# Substitutions in a minibinder against Replication-relaxation

The target was Replication-relaxation, from Mycobacteriales.

Target sequence: MAEHKFLTIGQIEVLHFENAPGSRSRAARRACARLRRLGVLGGLTRSVGGTSGGSGGLIHYVDEVGDRLLRRESERRTRRAFREPTARFLNHQLGVADAHVGLVRADRAGQLELLRCDIEPISWRTYTGIGAVRLTLKPDLYAETASPPGSEYVDAAFIEIDMGTESIPTLIRKCREYESYRRQGIEQDRSDGAFPVVIWSMAAETDAKAERRRSALHGAIAKDRRLPEDLFRIIAPEQLINITQKGTSL

Starting minibinder: MSDEDFEEIRRGFPEVTPAVEEVLQKAVRRVRNYLKDYSEHGLMNPEIREQIVQRVRRIAARGDISEEEKERIVSLFEEVIDREFAKAA

The predicted pose of the binder on its target:
């Protein structure tokens, strides 16, 4: 919970509860309800002002008591009351959680072995740019996988979650940040000499809009002479497991 | 994990062959990176501890070294990792 800002009960079950027939869902619901009563967790409905159907439809977050329990003491002294997030921010955060859940489920199903999955801020990379400028690359996730399970070879990926709210030029600027970081060799020095593939998992309000956005990003990358095409994978969210199973580390 | 911790691991071998040394260097790089990344963010928990140990196992499994040497590497790193997790508690 503390790593992700917002989670549904189904995501909490996958990330924090072991697989047990029927009893896992009830245990997760009881635990989350208890933590909400204590003020450790808060709950949001997905629709503004909509009818709440109980804890199963709630989006959970760390509430004021939970925040105090997790914060460094100096930060607690200036904290204000929780403000409800925008729908754009919330949808993006839930998309990040869905990617994480998908990788965990694939690991449990034996489709791959998930060795590491970081979200912000652990997924971030700080480096020095041209002119000694300190820069921070901000992937939504960083994952290390082995496919098939038990493989001696470990693949790495940076994963970017797009929910259809950013302009294509903004996404291209981030692609250029990845290429700039790759050329410095810092990530390769942290690993076995390979640079992670950059996966763009792109969704939108409709499948048609999402497909147009994926095609647009693909075309923009192909036209940019500074960007190596093979660094990037542009996928729909449901393709994440398949792309990671192909072992695409550079 | 400190240079002293690494020397402690090296002393766990009667002789550190070049093949053993290669595995040790790869393992120490990964463990240091993992410990730094997770300790700085307050995420030194049992699940993360197990992830780090599993990574050491995979590094050792790839080594051109004996099964006894693989097991020894994992055991020695696990002791150091456990000390690091105890410090973070």
């Amino acid at each position: 919970m503390a790593e992700h800002k917002f989670l549904t009960i189904g995501q909490i079950e996958v990330l924090h509860f072991e697989n047990a027939p029927g009893s896992r869902s009830r245990a997760a619901r009881r635990a989350c309800a208890r933590l909400r009563r204590l003020g450790v967790l808060g709950g949001l409905t997905r629709s503004v002002g909509g009818t709440s159907g109980g804890s199963g439809g709630l989006i959970h977050y760390v509430d004021e008591v939970g925040d105090r329990l997790l914060r460094r003491e100096s930060e607690r002294r200036t904290r204000r009351a929780f403000r409800e997030p925008t729908a754009r921010f919330l949808n993006h955060q839930l998309g990040v959680a869905d990617a994480h859940v998908g990788l965990v489920r694939a690991d449990r199903a034996g489709q791959l072995e998930l060795l590491r999955c970081d979200i912000e801020p652990i997924s971030w990379r700080t480096y020095t740019g041209i002119g000694a400028v300190r820069l921070t690359l901000k992937p939504d996730l960083y994952a290390e996988t082995a496919s098939p399970p038990g493989s001696e070879y470990v693949d790495a990926a940076f994963i970017e979650i797009d929910m259809g709210t950013e302009s294509i030029p903004t996404l291209i600027r981030k692609c250029r940040e990845y290429e700039s970081y790759r050329r410095q060799g810092i990530e390769q020095d942290r690993s076995d000499g390979a640079f992670p593939v950059v996966i763009w998992s792109m969704a939108a309000e409709t499948d048609a809009k999402a497909e147009r956005r994926r095609s647009a990003l693909h075309g923009a990358i192909a036209k940019d002479r500074r960007l190596p095409e093979d660094l990037f994978r542009i996928i729909a969210p449901e393709q994440l497991i398949n792309i990671t199973q192909k072992g695409t580390s550079l | 994990m400190s240079d002293e911790d690494f020397e402690e691991i090296r002393r766990g071998f009667p002789e550190v062959t070049p093949a053993v040394e290669e595995v040790l260097q790869k393992a120490v790089r990964r463990v240091r990176n993992y410990l730094k990344d997770y300790s700085e963010h307050g995420l030194m928990n049992p699940e993360i501890r197990e992830q780090i140990v599993q990574r050491v196992r995979r590094i050792a499994a790839r080594g051109d070294i004996s099964e006894e040497e693989k097991e020894r590497i994992v055991s020695l790193f696990e002791e150091v990792i456990d000390r690091e997790f105890a410090k973070a508690a």

Every structure and every change in binding described here was computed, not measured.

## p.Tyr34Arg

Tyr34, on the binder's second helix, lay against target Arg116 and hydrogen-bonded to target Glu144. Arginine in its place was expected to reduce affinity. The mutant could not be placed reliably, possibly because it brought a positive charge up against Arg116.

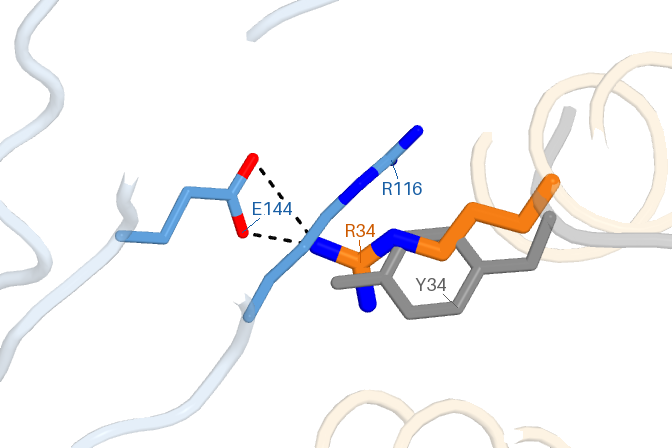
Binder p.Tyr34Arg, with the old side chain gray, the new one orange, and target Arg116 and Glu144 blue. Throughout, dashed lines are the polar contacts of just the one model drawn; the text counts only contacts that most of the models share.

## p.Arg58His

On the binder's third helix, Arg58 formed a salt bridge with target Glu113, rested on target Leu115 and hydrogen-bonded to the backbone of target Ser151. Histidine was expected to enhance affinity, and this mutant became the parent sequence. His58 kept the Leu115 and Ser151 contacts and added target Val154. A compact ring probably suited this hydrophobic strand surface well enough to outweigh the lost salt bridge.

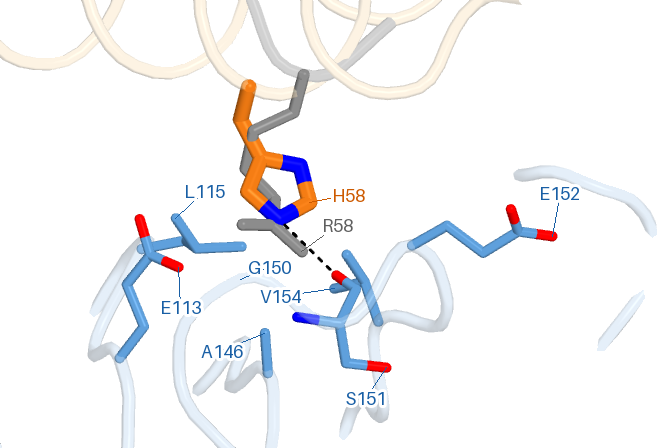
Binder p.Arg58His among target Glu113, Leu115, Ser151 and Val154.

## p.Tyr34Leu

Leucine replaced binder Tyr34, the partner of target Arg116 and Glu144. A large reduction in affinity was expected, and no dependable complex emerged. Leucine has neither a flat ring to lay against arginine nor a hydroxyl for glutamate, losses that the surrounding residues apparently could not offset in this background.

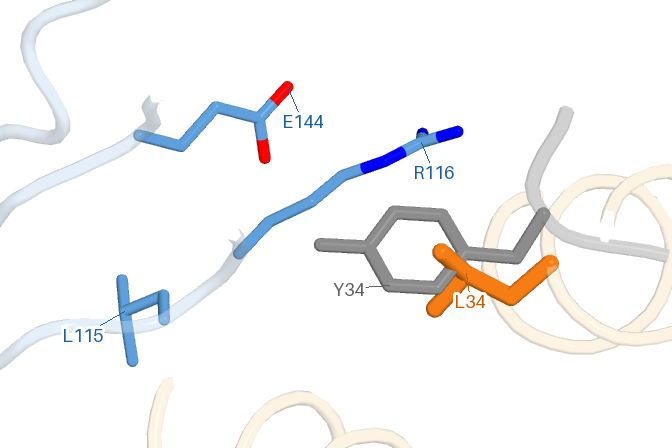
Binder p.Tyr34Leu beside target Leu115, Arg116 and Glu144.

## p.Arg30Lys, p.Tyr34Leu and p.Arg62Tyr

Here the same leucine came with substitutions at binder Arg30, which touched target Ser191 and paired with target Asp192, and binder Arg62, which leaned on target Glu152. Affinity was expected to stay about the same, so the parent sequence was retained.

Lys30 formed a salt bridge with target Glu144, Leu34 met target Arg116, and Tyr62 lay along the target's Gly150 to Glu152 loop, making backbone hydrogen bonds. The added substitutions evidently compensated for the leucine, perhaps by giving Glu144 another partner, though their shares could not be separated.

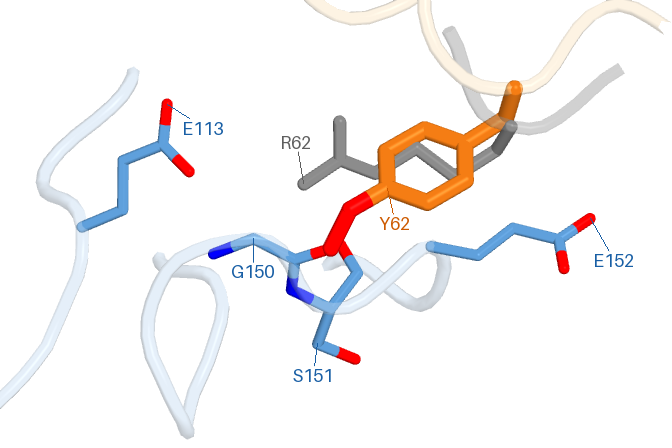
Binder p.Arg62Tyr near target Gly150, Ser151 and Glu152.

## p.Arg30Val, p.Asp37Ile and p.Arg62Ala

Binder Asp37, on helix 2, formed salt bridges with target Arg116 and Arg190, while binder Arg30 and Arg62 reached target Asp192 and Glu152, respectively. Making all three nonpolar was expected to reduce affinity sharply. The binding geometry became uncertain, plausibly because charged target residues had lost their partners.

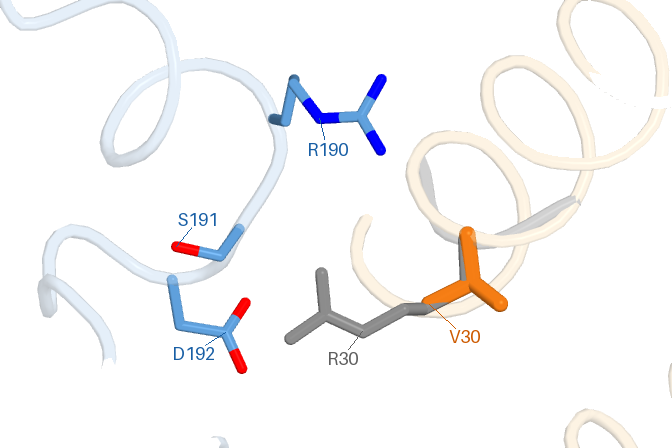
Binder p.Arg30Val, overlaid on the parent pose, with target Arg190, Ser191 and Asp192.

## p.Arg55Met

From helix 3, binder Arg55 crossed target Leu115 and Val154 to pair with target Glu144. With methionine, affinity was expected to fall. Met55 only grazed Leu115, so the mutant seemed to surrender a salt bridge without gaining hydrophobic packing.

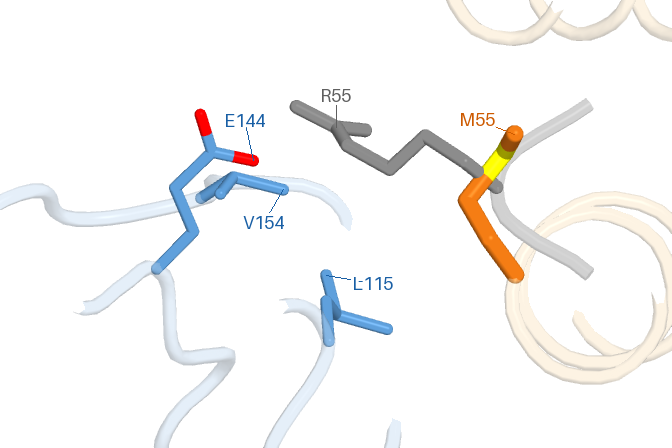
Binder p.Arg55Met facing target Leu115, Glu144 and Val154.

## p.Asn33Tyr, p.Tyr38Ile and p.His58Gly

Binder Asn33 hydrogen-bonded to target Arg190, and binder Tyr38 did so to target Arg116 and Asp118 while touching target Ile122. Binder His58 covered target Leu115 and Val154. Together, the substitutions were expected to reduce affinity greatly, and they left no trustworthy model of the complex. Removing two interface rings was a likely cause, although added bulk at 33 or a helix-weakening glycine could have contributed.

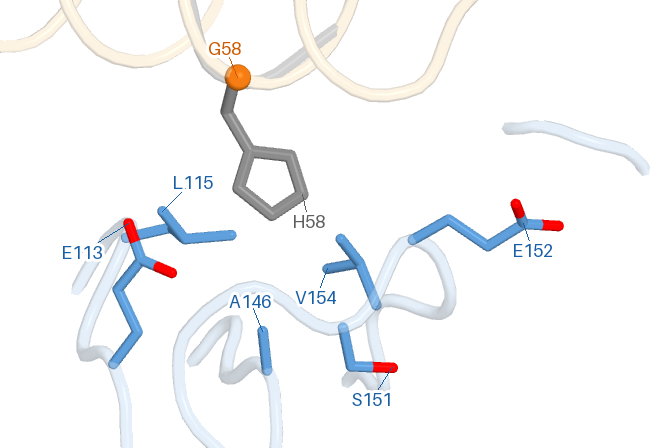
Binder p.His58Gly, overlaid on the parent pose, with target Leu115, Ser151 and Val154.

## p.Gln51Asn

Binder Gln51, on helix 3, rested against target Arg116. Shortening it by one methylene was expected to enhance affinity, and Asn51 joined His58 in the parent sequence. The asparagine settled on target Leu115. Elsewhere, binder Leu43 gained target Glu3 and binder Arg62 gained target Tyr153, while binder His41 left target Pro121. The shorter side chain may have let the binder seat differently.

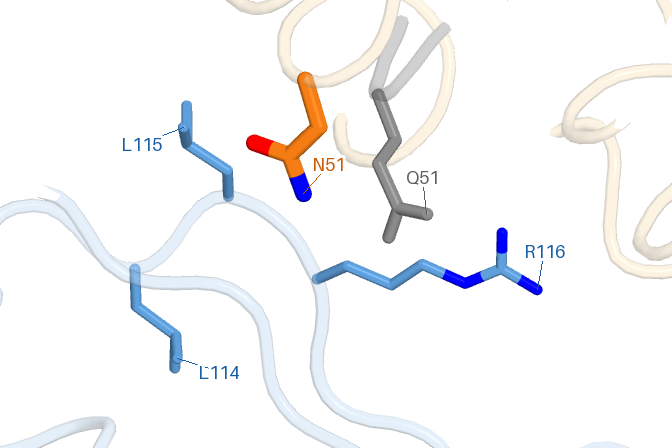
Binder p.Gln51Asn alongside target Leu114, Leu115 and Arg116.

## p.Tyr34Phe, p.Asp37Thr and p.Leu43Gln

This mutant altered binder Tyr34, hydrogen-bonded to target Glu144; binder Asp37, paired with target Arg116 and Arg190; and the binder's loop residue Leu43, touching target Glu3 and Ile122. The expected reduction in affinity was large, with no reliable docking arrangement. Losing the hydroxyl, the negative charge or the hydrophobic loop contact could each have mattered.

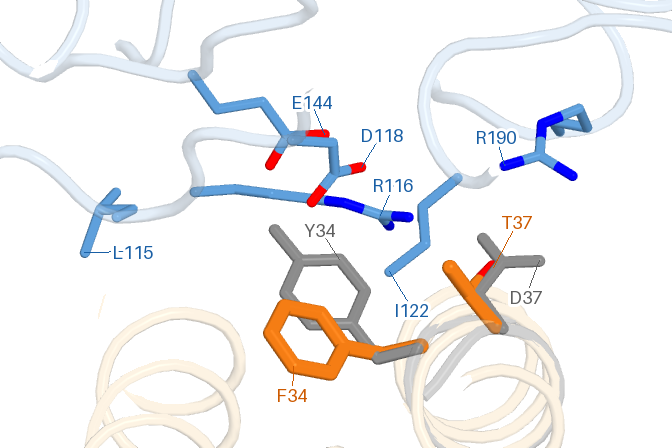
Binder p.Tyr34Phe and p.Asp37Thr, overlaid on the parent pose, with target Arg116, Glu144 and Arg190.

## p.Arg62Tyr

Binder Arg62, on helix 3, now contacted target Glu152 and Tyr153. Introduced alone, tyrosine was expected to reduce affinity. It spread along target Gly150 to Glu152 and hydrogen-bonded to the Gly150 backbone, but binder Asn51 lost target Leu115, and binder His58 lost a hydrogen bond to target Glu113. Accommodating the ring may have cost more along the helix than it gained locally.

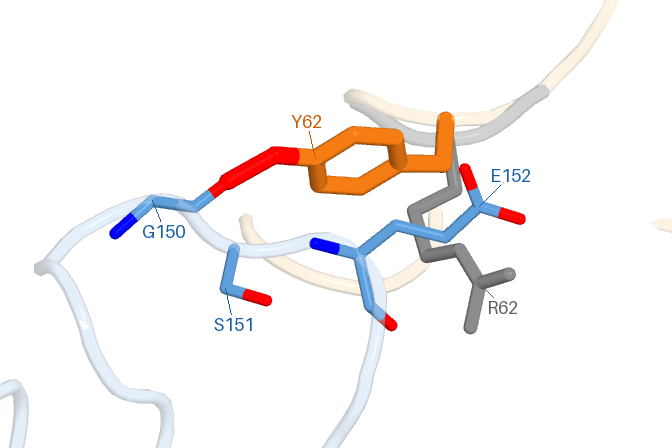
Binder p.Arg62Tyr, with the parent overlaid on the mutant pose, beside target Gly150, Ser151 and Glu152.

## p.Asp37Gln

Glutamine replaced binder Asp37, which bridged target Arg116 and Arg190. This single substitution was expected to reduce affinity severely, and the binder's position became uncertain. A longer, neutral amide can hydrogen-bond but cannot balance arginine's charge, which suggested that the carboxylate was an anchor.

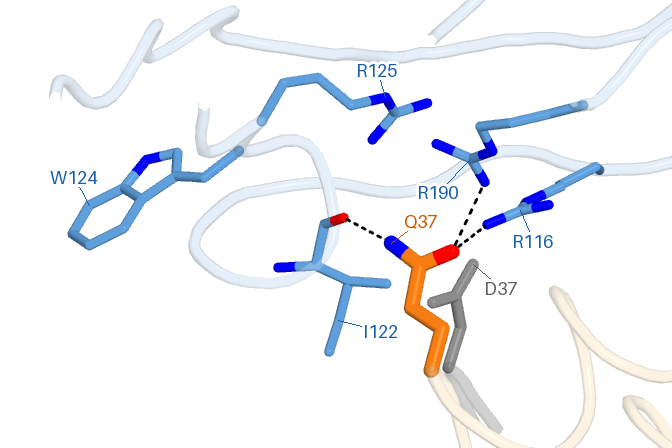
Binder p.Asp37Gln near target Arg116, Ile122 and Arg190.

## p.Asn51Ala

Binder Asn51, lying on target Leu115, was trimmed to alanine. Expected affinity was essentially unchanged, and the parent sequence kept asparagine. Ala51 hardly reached Leu115, so the earlier gain probably owed more to removing glutamine's bulk than to asparagine's amide.

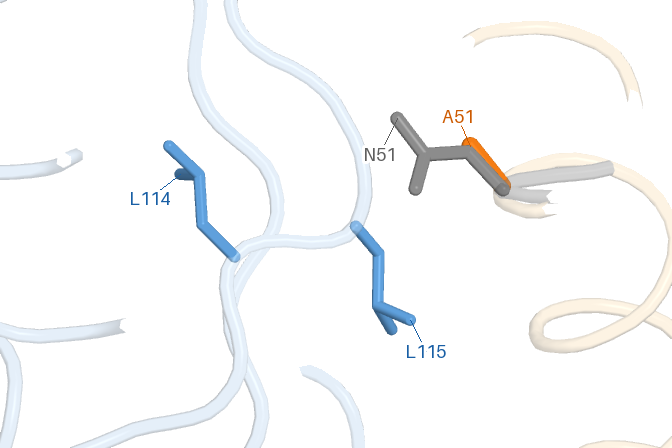
Binder p.Asn51Ala next to target Leu114 and Leu115.

## p.Arg62Lys

Binder Arg62, against target Glu152 and Tyr153, was exchanged for lysine. The substitution was expected to enhance affinity and was carried forward. Lys62 retained only the Tyr153 contact, so the contacts did not explain the gain.

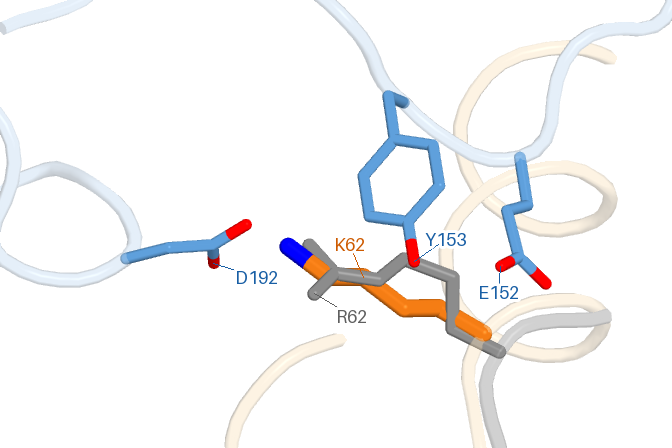
Binder p.Arg62Lys with target Glu152, Tyr153 and Asp192.

## p.Ala61Ser

Binder Ala61, on helix 3, only brushed target Glu152. Serine was expected to reduce affinity greatly. Its contact was just as marginal, leaving no explanation at the interface; serine's weaker preference for helices was one possibility.

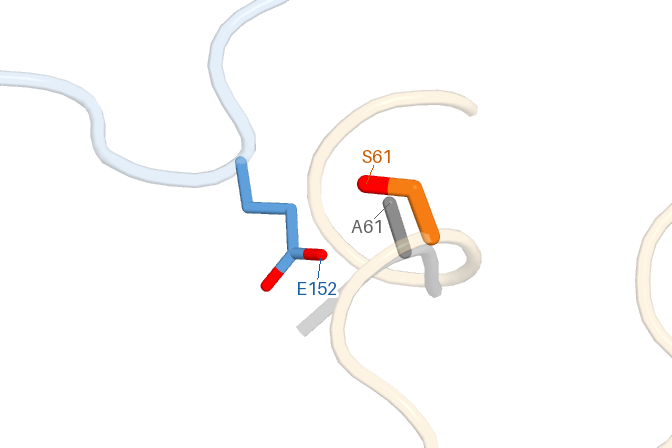
Binder p.Ala61Ser opposite target Glu152.

## p.Arg30Tyr, p.Glu47Lys and p.Arg55Ser

In this parent sequence, binder Arg30 and Arg55 both paired with target Glu144, and they touched target Ser191 and Val154, respectively. Binder Glu47, on helix 3, sat near the like charge of target Glu18. The combination was expected to enhance affinity and became the parent sequence.

Tyr30 lay against Glu144 and hydrogen-bonded to it, Lys47 formed a salt bridge with target Asp107, and Ser55 scarcely reached target Leu115. Binder Lys26 also paired with target Asp192, although binder Tyr34 lost its bond to Glu144 and binder Asp37 its bridge to target Arg190. Reversing the charge at 47 may have helped while Tyr30 stood in for the arginines, but no substitution was tested alone.

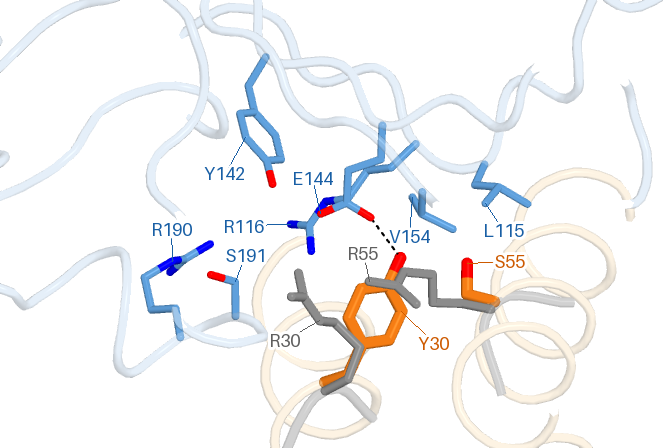
Binder p.Arg30Tyr and p.Arg55Ser around target Leu115, Glu144 and Val154.

## p.Tyr30Arg, p.Asp37Pro and p.Gln54Asp

Binder Tyr30 engaged target Glu144, binder Asp37 paired with target Arg116, and binder Gln54 hydrogen-bonded to target Glu113 while touching target Leu115. Replacing all three was expected to reduce affinity steeply, and no convincing complex resulted. Proline probably disturbed helix 2 besides removing the charge, and Asp54 may have repelled Glu113.

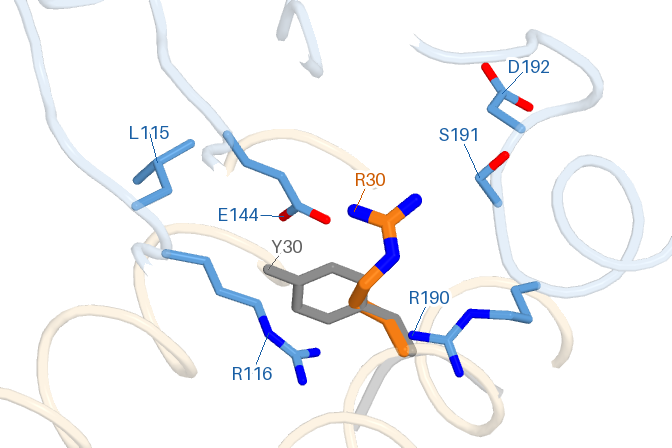
Binder p.Tyr30Arg, overlaid on the parent pose, with target Glu144, Ser191 and Asp192.

## p.Ser55Phe

Binder Ser55 made only glancing contact with target Leu115. Phenylalanine was expected to reduce affinity by a wide margin. The mutant had no well-defined placement, perhaps because a rigid ring could not fit between helix 3 and the target's strands.

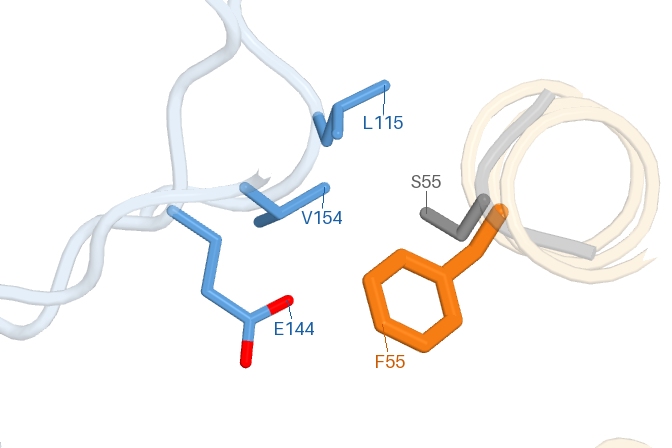
Binder p.Ser55Phe with target Leu115, Glu144 and Val154.

## What the target wanted from a binder

The best design carried p.Arg30Tyr, p.Glu47Lys, p.Gln51Asn, p.Arg55Ser, p.Arg58His and p.Arg62Lys. Together they were expected to enhance affinity greatly over the start, and the interface was modelled with confidence.

Final minibinder: MSDEDFEEIRRGFPEVTPAVEEVLQKAVRYVRNYLKDYSEHGLMNPKIRENIVQSVRHIAAKGDISEEEKERIVSLFEEVIDREFAKAA

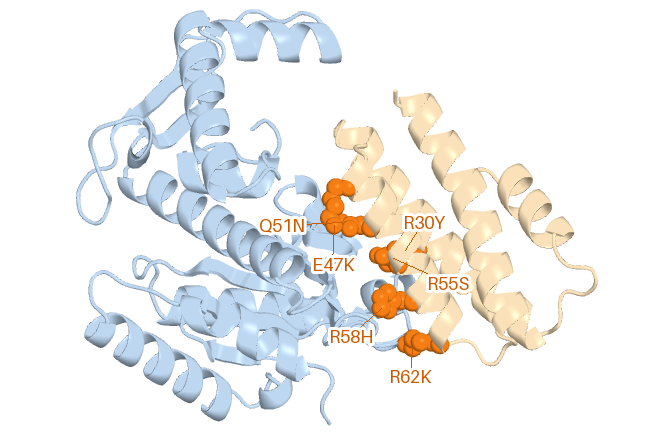
The final complex, with the target pale blue, the binder pale orange and the substituted side chains as orange spheres.

On binder helix 2, the predictions favored aspartate at 37 and tyrosine at 34, both engaging target Arg116. They also favored keeping a polar partner for target Glu144, ultimately binder Tyr30. Binder Tyr38 and His41 covered target Ile122, though neither was tested alone.

On binder helix 3, they favored a small residue at 51, histidine at 58 over target Leu115 and Val154, and lysine at 62, which ended up by target Glu152 and Asp192. Lys47 and Ser55 were supported only in combination with Tyr30.

The predictions argued against neutralizing binder Asp37, replacing Tyr34 or Arg55 without compensation, and placing phenylalanine at 55, serine at 61 or, on its own, tyrosine at 62.